Mutations in an antibody Fv against ribosomal protein uL10

The starting design is an antibody Fv modelled against large ribosomal subunit protein uL10 from Petrotoga mobilis, with loops from both chains resting on the target's helices and neighboring loops. All structures and binding effects described here are computed rather than measured.

Target sequence: MLTKERKKSLIDSFIYALESSPVILFVDFSGMSVLESNDFRLELYKNFGKDVVFTVYRTSLLKTAVKLANKELEDFEKFFEGSTGVIYAEESDPVDVLKAVKKFSESHNNKPFIKGGVLEGKIFDAAKAEEYAKLPSKQELYATVVRSLNSPISGLVNALSGNLRKVVYVINAIKEKK

Starting design: VH: QVQLVQSGAEVKKPGSSVKVSCKASGGSLRYSEISWVRQAPGQGLEWMGWISVYYRYANYAQKFQGRVIITADESSNTAYMELNSLKSEDTAVYYCAKEGVEYYPGGYPRIILILAIWGQGTMVTVSS VL: DIVLTQTPLSLPVSLGDQASISCRSSQSLLYSYGKNKLHWYLQKPGQSPKLLIYKASNRFSGVPDRFSGSGSGTDFTLKISRVEAEDLGVYFCSQDYNLLTITFGAGTKLELK

Modelled complex:
């Protein structure tokens, strides 16, 4: 099915995602029709353009990539059971991506199902994915910062290297210490 | 490498429509996004909208919403821009442009370069 | 809409000079994870625009290393260390911070004194 060159390309691509992507989601897409899969890809595209990639991998390629990336395979093997889809992004907000996948899943008989993933280098499972889906969207975070600081948001976002979630975390940490 | 070749210059009367074509060679437009950008004589660049060829999903700049229709025909490897209800201020060179592709090391496409590949431009003159 | 303001609008130079062009955005172009959504193009007379710099500081393939981009957030600069005749033309900054819309600066004409 795949040439040696194609297999290497897929492996290298996943290694790059493990090292560089702020979000990786492992999903079970079993039971999704071709039409449902196409609708899912279009929904991701409408929200995130080409930045969000949904790719189906053979389990053997995923295991090989984890080993070559010098990661502990045992931390990932639970995600590689059964049919495994991988969703990753380089520039899109991780929580917004996760919310979009959950929203689609909830309206399509829990398909695809999020088995877990990697969020800014930290591995999480399906239960944690449910918690992350409840975090504020990027738009909600922006509104929160504007209300809390009563000042232009762009200066503060620049100071924290464009990570709006870190801004809200800092604000909340300050409030809690009072 | 993909090259974009546009249809020839056109002279139109006010109130009419124009449809400019943008044909790709050296690669398929199937997974491409094609933008249309215009430039009035002596003026700057103005983005009009784009289309995802695969999804047949178009988005337009607010200024042109309702007047522009961007389409693509995958079988002929050609994108089109149609501008309706032409006025003299629509006199401009119309460019098509597509994203450049930089790949992950594994060969999967990664789009990081909007408007990297440009057609030669099509002069549309609107005069009575 | 995000407005890009370029300065100067005209920049007369002698060949071999260093040139510096500014682009200021009405809002921050610093996207998630430190990515600035600001790009530079050169349009030579009678030609289509050509990409020079993407995401503020990355040179496009085939662009000479005398071109460099810098800046973050709202303030960006394109520099040419030693202007050559082939560098003459109009320089545009562009942004795609909102993934579905693009805007351009008004342009800076680099021309001989």
């Amino acid at each position: 099915m795949l040439t040696k060159e194609r297999k290497k390309s897929l492996i290298d691509s996943f290694i790059y995602a493990l090292e560089s992507s702020p979000v990786i989601l492992f999903v079970d897409f079993s039971g999704m029709s071709v039409l449902e899969s196409n609708d899912f890809r279009l929904e991701l595209y409408k929200n995130f353009g080409k930045d969000v990639v949904f790719t189906v991998y053979r389990t053997s390629l995923l295991k090989t990539a984890v080993k070559l990336a010098n990661k502990e395979l045992e931390d990932f093997e639970k995600f590689f059971e059964g049919s495994t889809g991988v969703i990753y992004a380089e520039e899109s907000d991780p929580v917004d991506v996760l919310k979009a996948v959950k929203k689609f899943s909830e309206s399509h008989n829990n398909k695809p199902f999020i088995k877990g993933g990697v969020l800014e280098g930290k591995i999480f499972d399906a239960a944690k994915a449910e918690e992350y889906a409840k975090l504020p969207s990027k738009q909600e975070l922006y509104a929160t910062v504007v209300r809390s600081l009563n000042s232009p948001i762009s200066g503060l976002v620049n100071a924290l290297s464009g990570n709006l979630r870190k801004v809200v975390y800092v604000i909340n940490a300050i409030k809690e210490k009072k | 490498q993909v090259q974009l070749v546009q249809s020839g210059a056109e002279v139109k009367k006010p109130g009419s429509s124009v449809k400019v074509s943008c044909k790709a060679s050296g690669g398929s437009l199937r997974y491409s996004e094609i933008s249309w950008v215009r430039q009035a004589p002596g003026q700057g660049l103005e983005w009009m909208g784009w289309i995802s060829v695969y999804y047949r999903y178009a988005n337009y700049a607010q200024k042109f919403q309702g007047r522009v229709i961007i389409t693509a025909d995958e079988s002929s490897n050609t994108a089109y821009m149609e501008l309706n209800s032409l006025k003299s201020e629509d006199t401009a060179v119309y460019y098509c442009a597509k994203e450049g592709v930089e790949y992950y090391p594994g060969g999967y496409p990664r789009i990081i370069l909007i408007l990297a590949i440009w057609g030669q431009g099509t002069m549309v003159t609107v005069s009575s | 809409d995000i407005v890009l303001t370029q300065t100067p609008l005209s920049l007369p130079v002698s060949l071999g000079d260093q040139a510096s062009i500014s682009c200021r955005s009405s809002q921050s172009l610093l996207y998630s994870y430190g990515k600035n959504k600001l790009h530079w193009y050169l349009q030579k007379p009678g030609q289509s625009p050509k990409l020079l710099i993407y995401k503020a500081s990355n040179r496009f393939s085939g662009v000479p290393d005398r071109f460099s981009g810098s800046g973050s957030g709202t303030d960006f600069t394109l520099k040419i260390s030693r202007v050559e005749a082939e560098d003459l033309g109009v320089y545009f900054c562009s942004q795609d911070y909102n993934l579905l819309t693009i805007t351009f600066g008004a342009g800076t004409k680099l021309e001989l004194k």

Numbering is sequential along each chain. H: and L: mark the binder's heavy and light chains, and unprefixed residues belong to the target.

The heavy chain surrounds Y45 with H:E33, H:W50, H:S52, H:Y55 and H:Y57, and K50 forms a salt bridge with H:E99. On an acidic target loop, E90 pairs with H:R110 and L:K35, and E91 with L:K37 and L:K55. Each design is made from, and compared with, the best design so far.

With H:G106→T + L:Y31→N in place, the binder is predicted to bind far worse. Beforehand, H:G106 in CDR-H3 grazes D12, and L:Y31 in CDR-L1 lies against E91. The mutant has no reliable placement. Threonine may restrict the loop, or asparagine may suit the packed site poorly. Neither is kept.

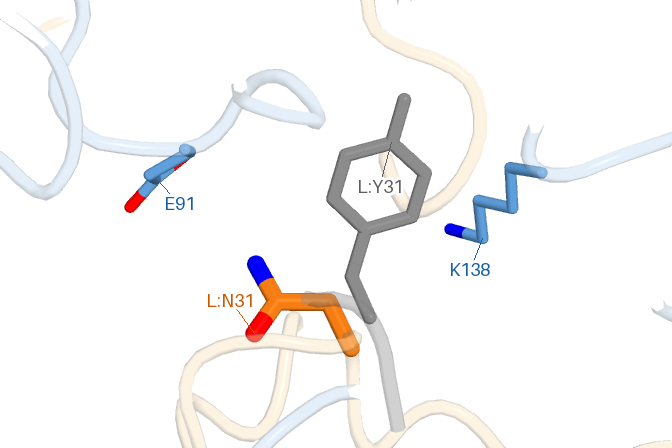
L:Y31→N near E91 and K138, with the old side chain gray, the new one orange and target residues blue. Here and below, any dashes link polar atoms that lie close in one sampled model; only those that persist from model to model count as bonds in the text.

The thing to know about H:E33→Q + H:Y57→T is that it greatly weakens the predicted interaction. H:E33 in CDR-H1 hydrogen-bonds to Y45 and touches K50, while H:Y57 in CDR-H2 covers Y45 and K46. The mutant's pose is uncertain, leaving the lost charge and the lost ring as possible causes. The starting design stays.

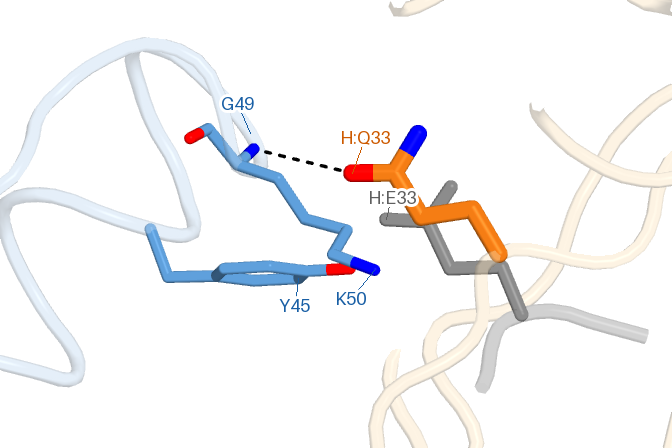
H:E33→Q beside target Y45, G49 and K50.

Provided H:S52→D + H:Y55→R is present, the binder's hold is expected to loosen sharply. Both original CDR-H2 residues meet Y45, and H:Y55 also lies along R41 and L42. No dependable pose emerges, but burying aspartate could be costly, and arginine could repel R41. The pair is dropped.

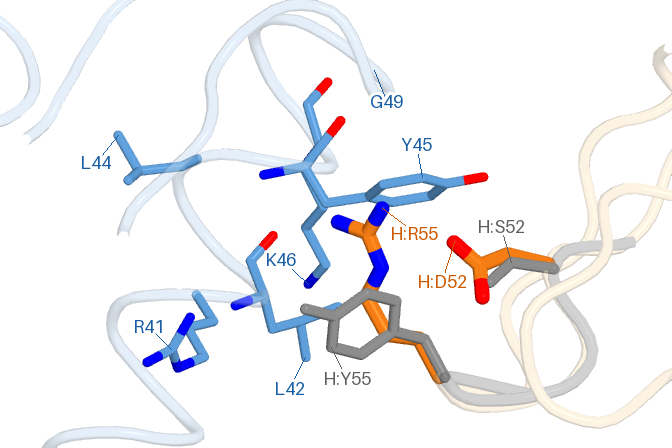
H:S52→D + H:Y55→R, overlaid on the earlier pose, near target R41, L42, Y45 and K46.

As a result of H:S52→D + H:Y57→W, predicted affinity falls steeply. The original residues both sit against Y45, and their replacements cannot be placed with confidence. Aspartate again brings charge to a packed site, while tryptophan may crowd Y45 and K46. Neither is carried forward.

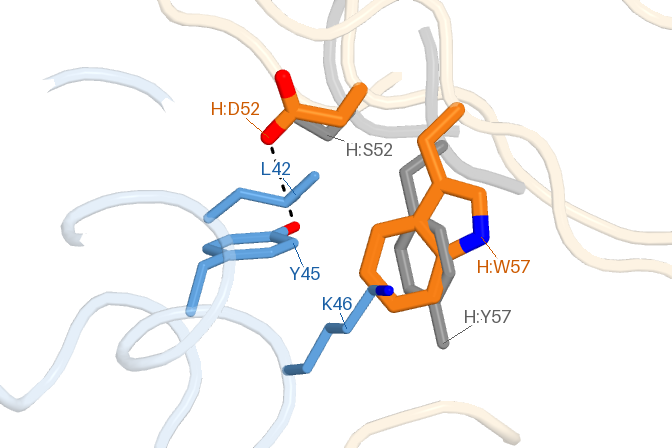
H:S52→D + H:Y57→W with target L42, Y45 and K46.

With H:Y55→W + L:Y31→H in place, modelled binding is about the same. Tryptophan preserves the packing against R41, L42 and Y45 and extends to N38, whereas histidine only brushes E91. A gain may offset a loss, or both may be neutral. The starting design remains the best design so far.

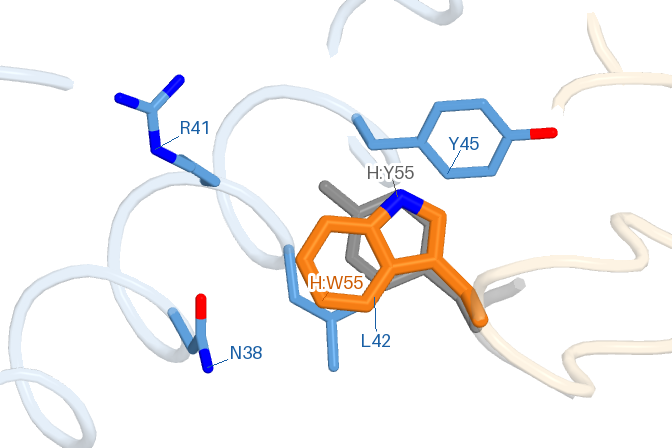
H:Y55→W with target N38, R41, L42 and Y45.

The pair H:Y55→L + L:S28→L leaves the predicted interaction essentially unchanged. H:L55 keeps L42 and Y45 but loses R41, suggesting that a ring is dispensable here. In CDR-L1, L:L28 exchanges serine's hydrogen bond to N158 for packing against Y142, I153 and S154. Contacts also appear with S9, D51 and D93, without net benefit, and the pair is set aside.

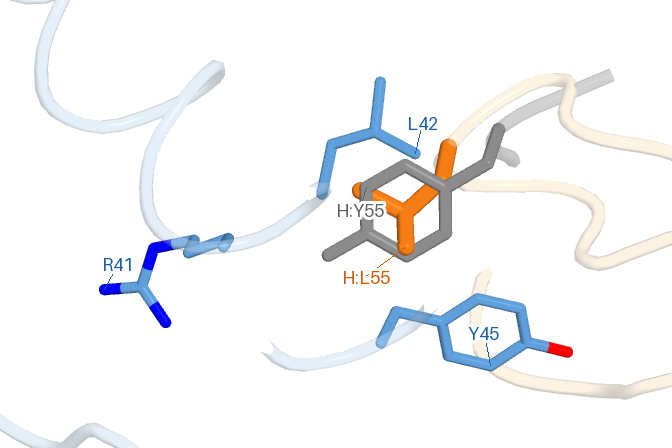
H:Y55→L with target R41, L42 and Y45.

When H:P105→S is present, the binder's grip is expected to stay much as it is. This CDR-H3 proline skims Y16, and serine instead skims S9. Such marginal contact may explain why the exchange matters little. Proline is retained.

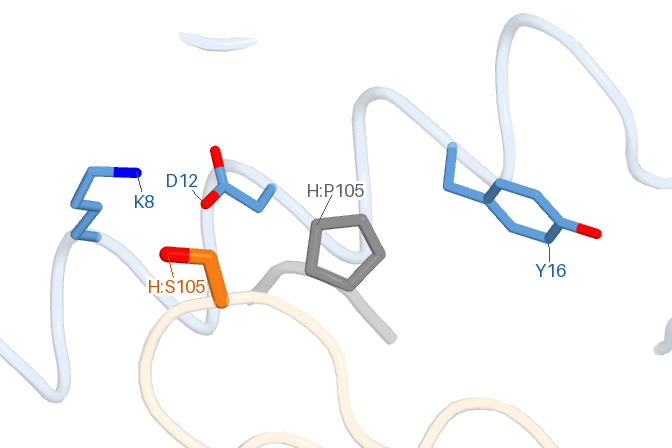
H:P105→S near target K8, D12 and Y16.

As a result of H:Y57→F + L:S28→R, computed affinity decreases greatly. Phenylalanine removes only the hydroxyl from the ring against Y45 and K46, while arginine puts a long, charged side chain where serine bonds to N158. Without a trustworthy pose, contacts cannot explain the loss. Both mutations are discarded.

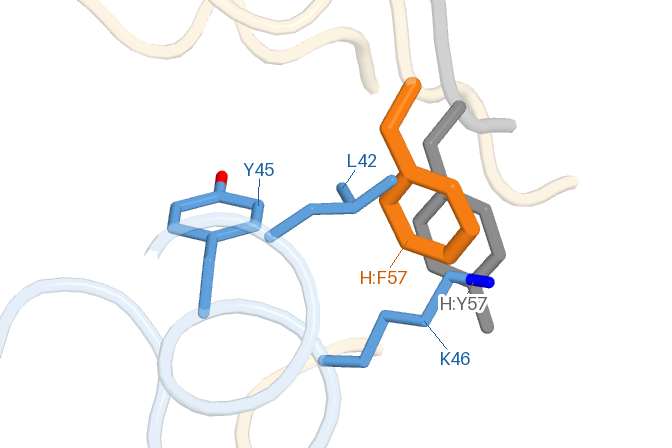
H:Y57→F with target L42, Y45 and K46.

With H:Y57→F + H:Y108→L in place, the binder is predicted to bind much more weakly. H:Y108 in CDR-H3 originally rests on S13, and the mutant's contacts are unresolved. A repeated loss with H:F57 suggests that the hydroxyl matters, although the accompanying mutation could be responsible each time. The starting design stands.

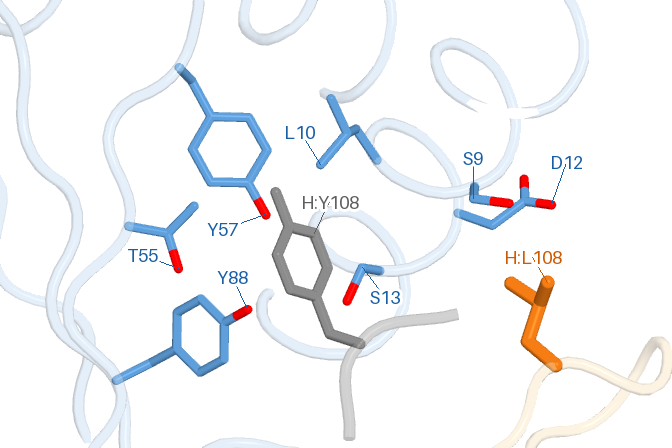
H:Y108→L, overlaid on the earlier pose, near target S9, L10, D12 and S13.

The point about L:Y31→W is that it severely weakens the modelled interaction. Tyrosine fits against E91, whereas the tryptophan design finds no settled pose. The larger ring perhaps lacks room beside the acidic loop. It is not kept.

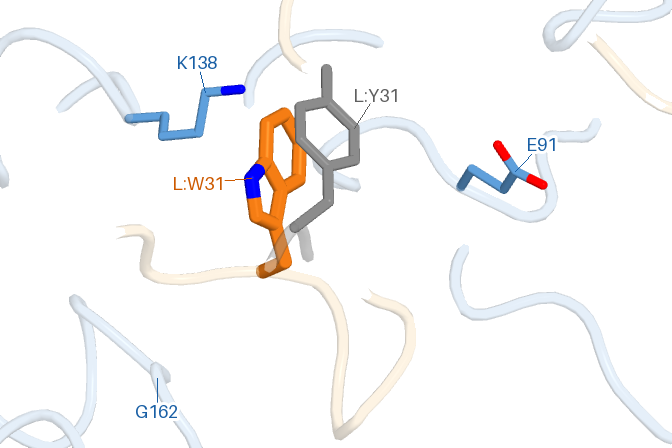
L:Y31→W near target E91, K138 and G162.

Provided H:Y54→S + H:Y57→I is present, the binder's hold is expected to slacken greatly. In CDR-H2, H:Y54 only grazes N38, whereas H:Y57 lies against Y45 and K46. Losing the latter ring seems the likelier cause, though the mutations are not separated and the new pose is unreliable. Both tyrosines stay.

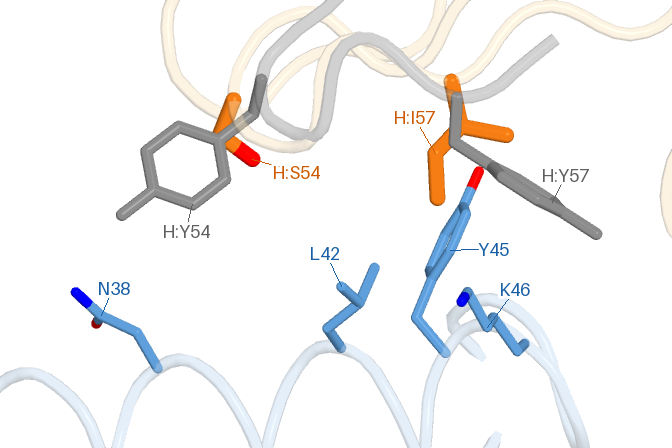
H:Y54→S + H:Y57→I with target N38, L42, Y45 and K46.

As a result of L:Y31→L, predicted affinity increases. Leucine still lies against E91, while L:K35 gains a hydrogen bond to the E90 backbone, L:K37 adds packing against E91, and L:Y97 bonds to K138. L:Y33 loses contact with P94, and L:L99 with F48. A compact hydrophobic side chain that still reaches E91 plausibly lets the lysines settle closer to the acidic loop. This becomes the best design so far.

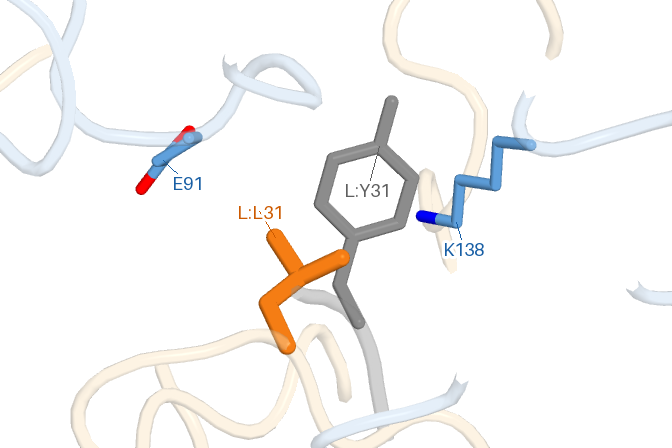
L:Y31→L near target E91 and K138.

With H:E33→Q + H:G107→D in place, the binder is predicted to bind better. Glutamine keeps the hydrogen bond to Y45 but loses glutamate's packing, and H:107 in CDR-H3 has no lasting target contact before or after. H:E99 now presses against K50 and L:L100 against F48, while H:Y57 leaves Y45. Neither mutation can be credited alone, but the result points to H:Y57→T as the likelier cause of the earlier loss with H:Q33. Both new mutations are carried forward.

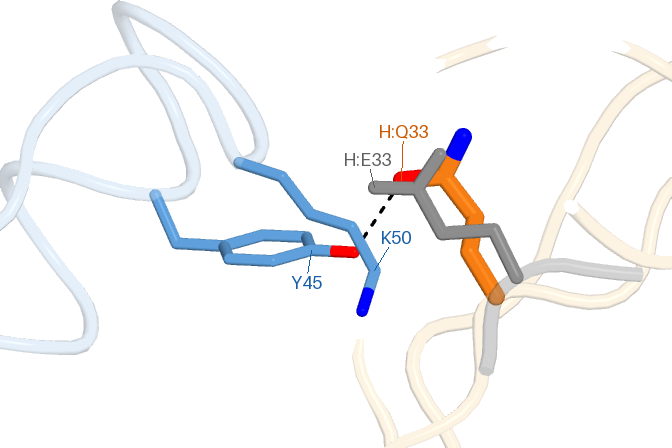
H:E33→Q beside target Y45 and K50.

The pair H:P105→Y + L:L31→T leaves the modelled interaction about as strong as before. Where proline has no stable contact, tyrosine reaches D12, I15 and Y16 and hydrogen-bonds to E19, and H:D107 engages K8 and S9. However, L:T31 lets go of E91, L:K35 loses its bonds to E90, and H:Y104 its packing against Y16. Gains and losses appear to cancel, and the pair is not adopted.

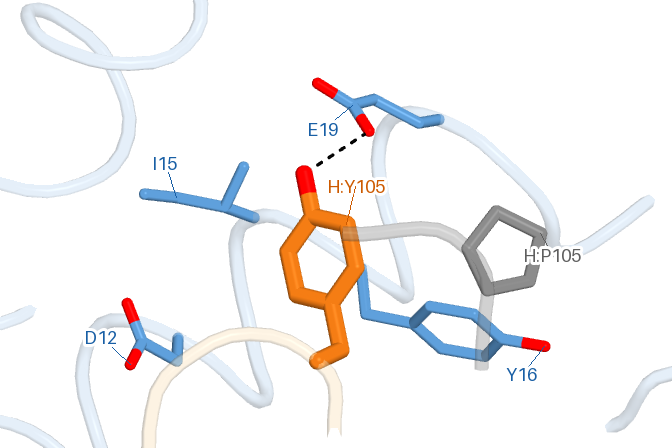
H:P105→Y, with the old binder overlaid on the new pose, near target D12, I15, Y16 and E19.

Provided H:R110→G + L:L31→Y is present, the binder's hold is expected to loosen drastically. Glycine removes the CDR-H3 salt bridge to E90, and tyrosine reverses the favorable mutation beside E91. No credible pose results, and both changes may contribute. Neither is kept.

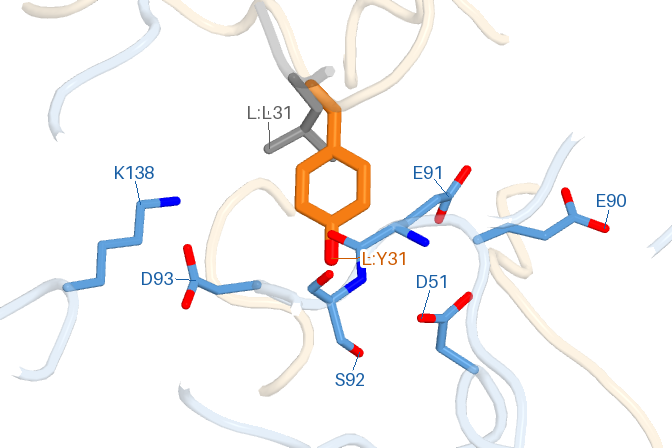
L:L31→Y, overlaid on the earlier pose, near target E90, E91, S92 and K138.

The best design overall carries H:E33→Q + H:G107→D + L:Y31→L. It is predicted to bind far better than the start, with a confidently modelled interface.

Final design: VH: QVQLVQSGAEVKKPGSSVKVSCKASGGSLRYSQISWVRQAPGQGLEWMGWISVYYRYANYAQKFQGRVIITADESSNTAYMELNSLKSEDTAVYYCAKEGVEYYPGDYPRIILILAIWGQGTMVTVSS VL: DIVLTQTPLSLPVSLGDQASISCRSSQSLLLSYGKNKLHWYLQKPGQSPKLLIYKASNRFSGVPDRFSGSGSGTDFTLKISRVEAEDLGVYFCSQDYNLLTITFGAGTKLELK

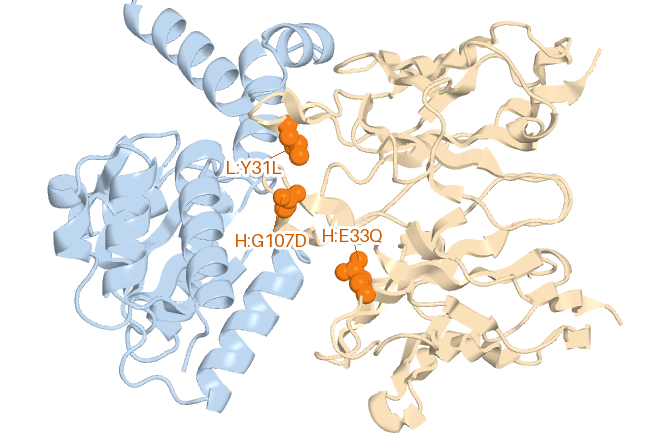
The final complex, with the target pale blue, the binder pale orange and side chains that differ from the start as orange spheres.

The predictions favor a binder that surrounds Y45 and its helix with H:W50, H:Y55, H:Y57, a small neutral H:S52 and a hydrogen-bonding H:Q33, with H:55 appearing to accept tryptophan or leucine. They also favor complementary charges: H:E99 against K50, and H:R110, L:K35, L:K37 and L:K55 against E90 and E91. Beside E91, a medium-sized hydrophobic leucine at L:31 is preferred to tyrosine, and tryptophan is disfavored. The predictions also argue against replacing H:Y57 or H:R110, or introducing H:D52 or H:R55, although each of those cautions rests on paired mutations.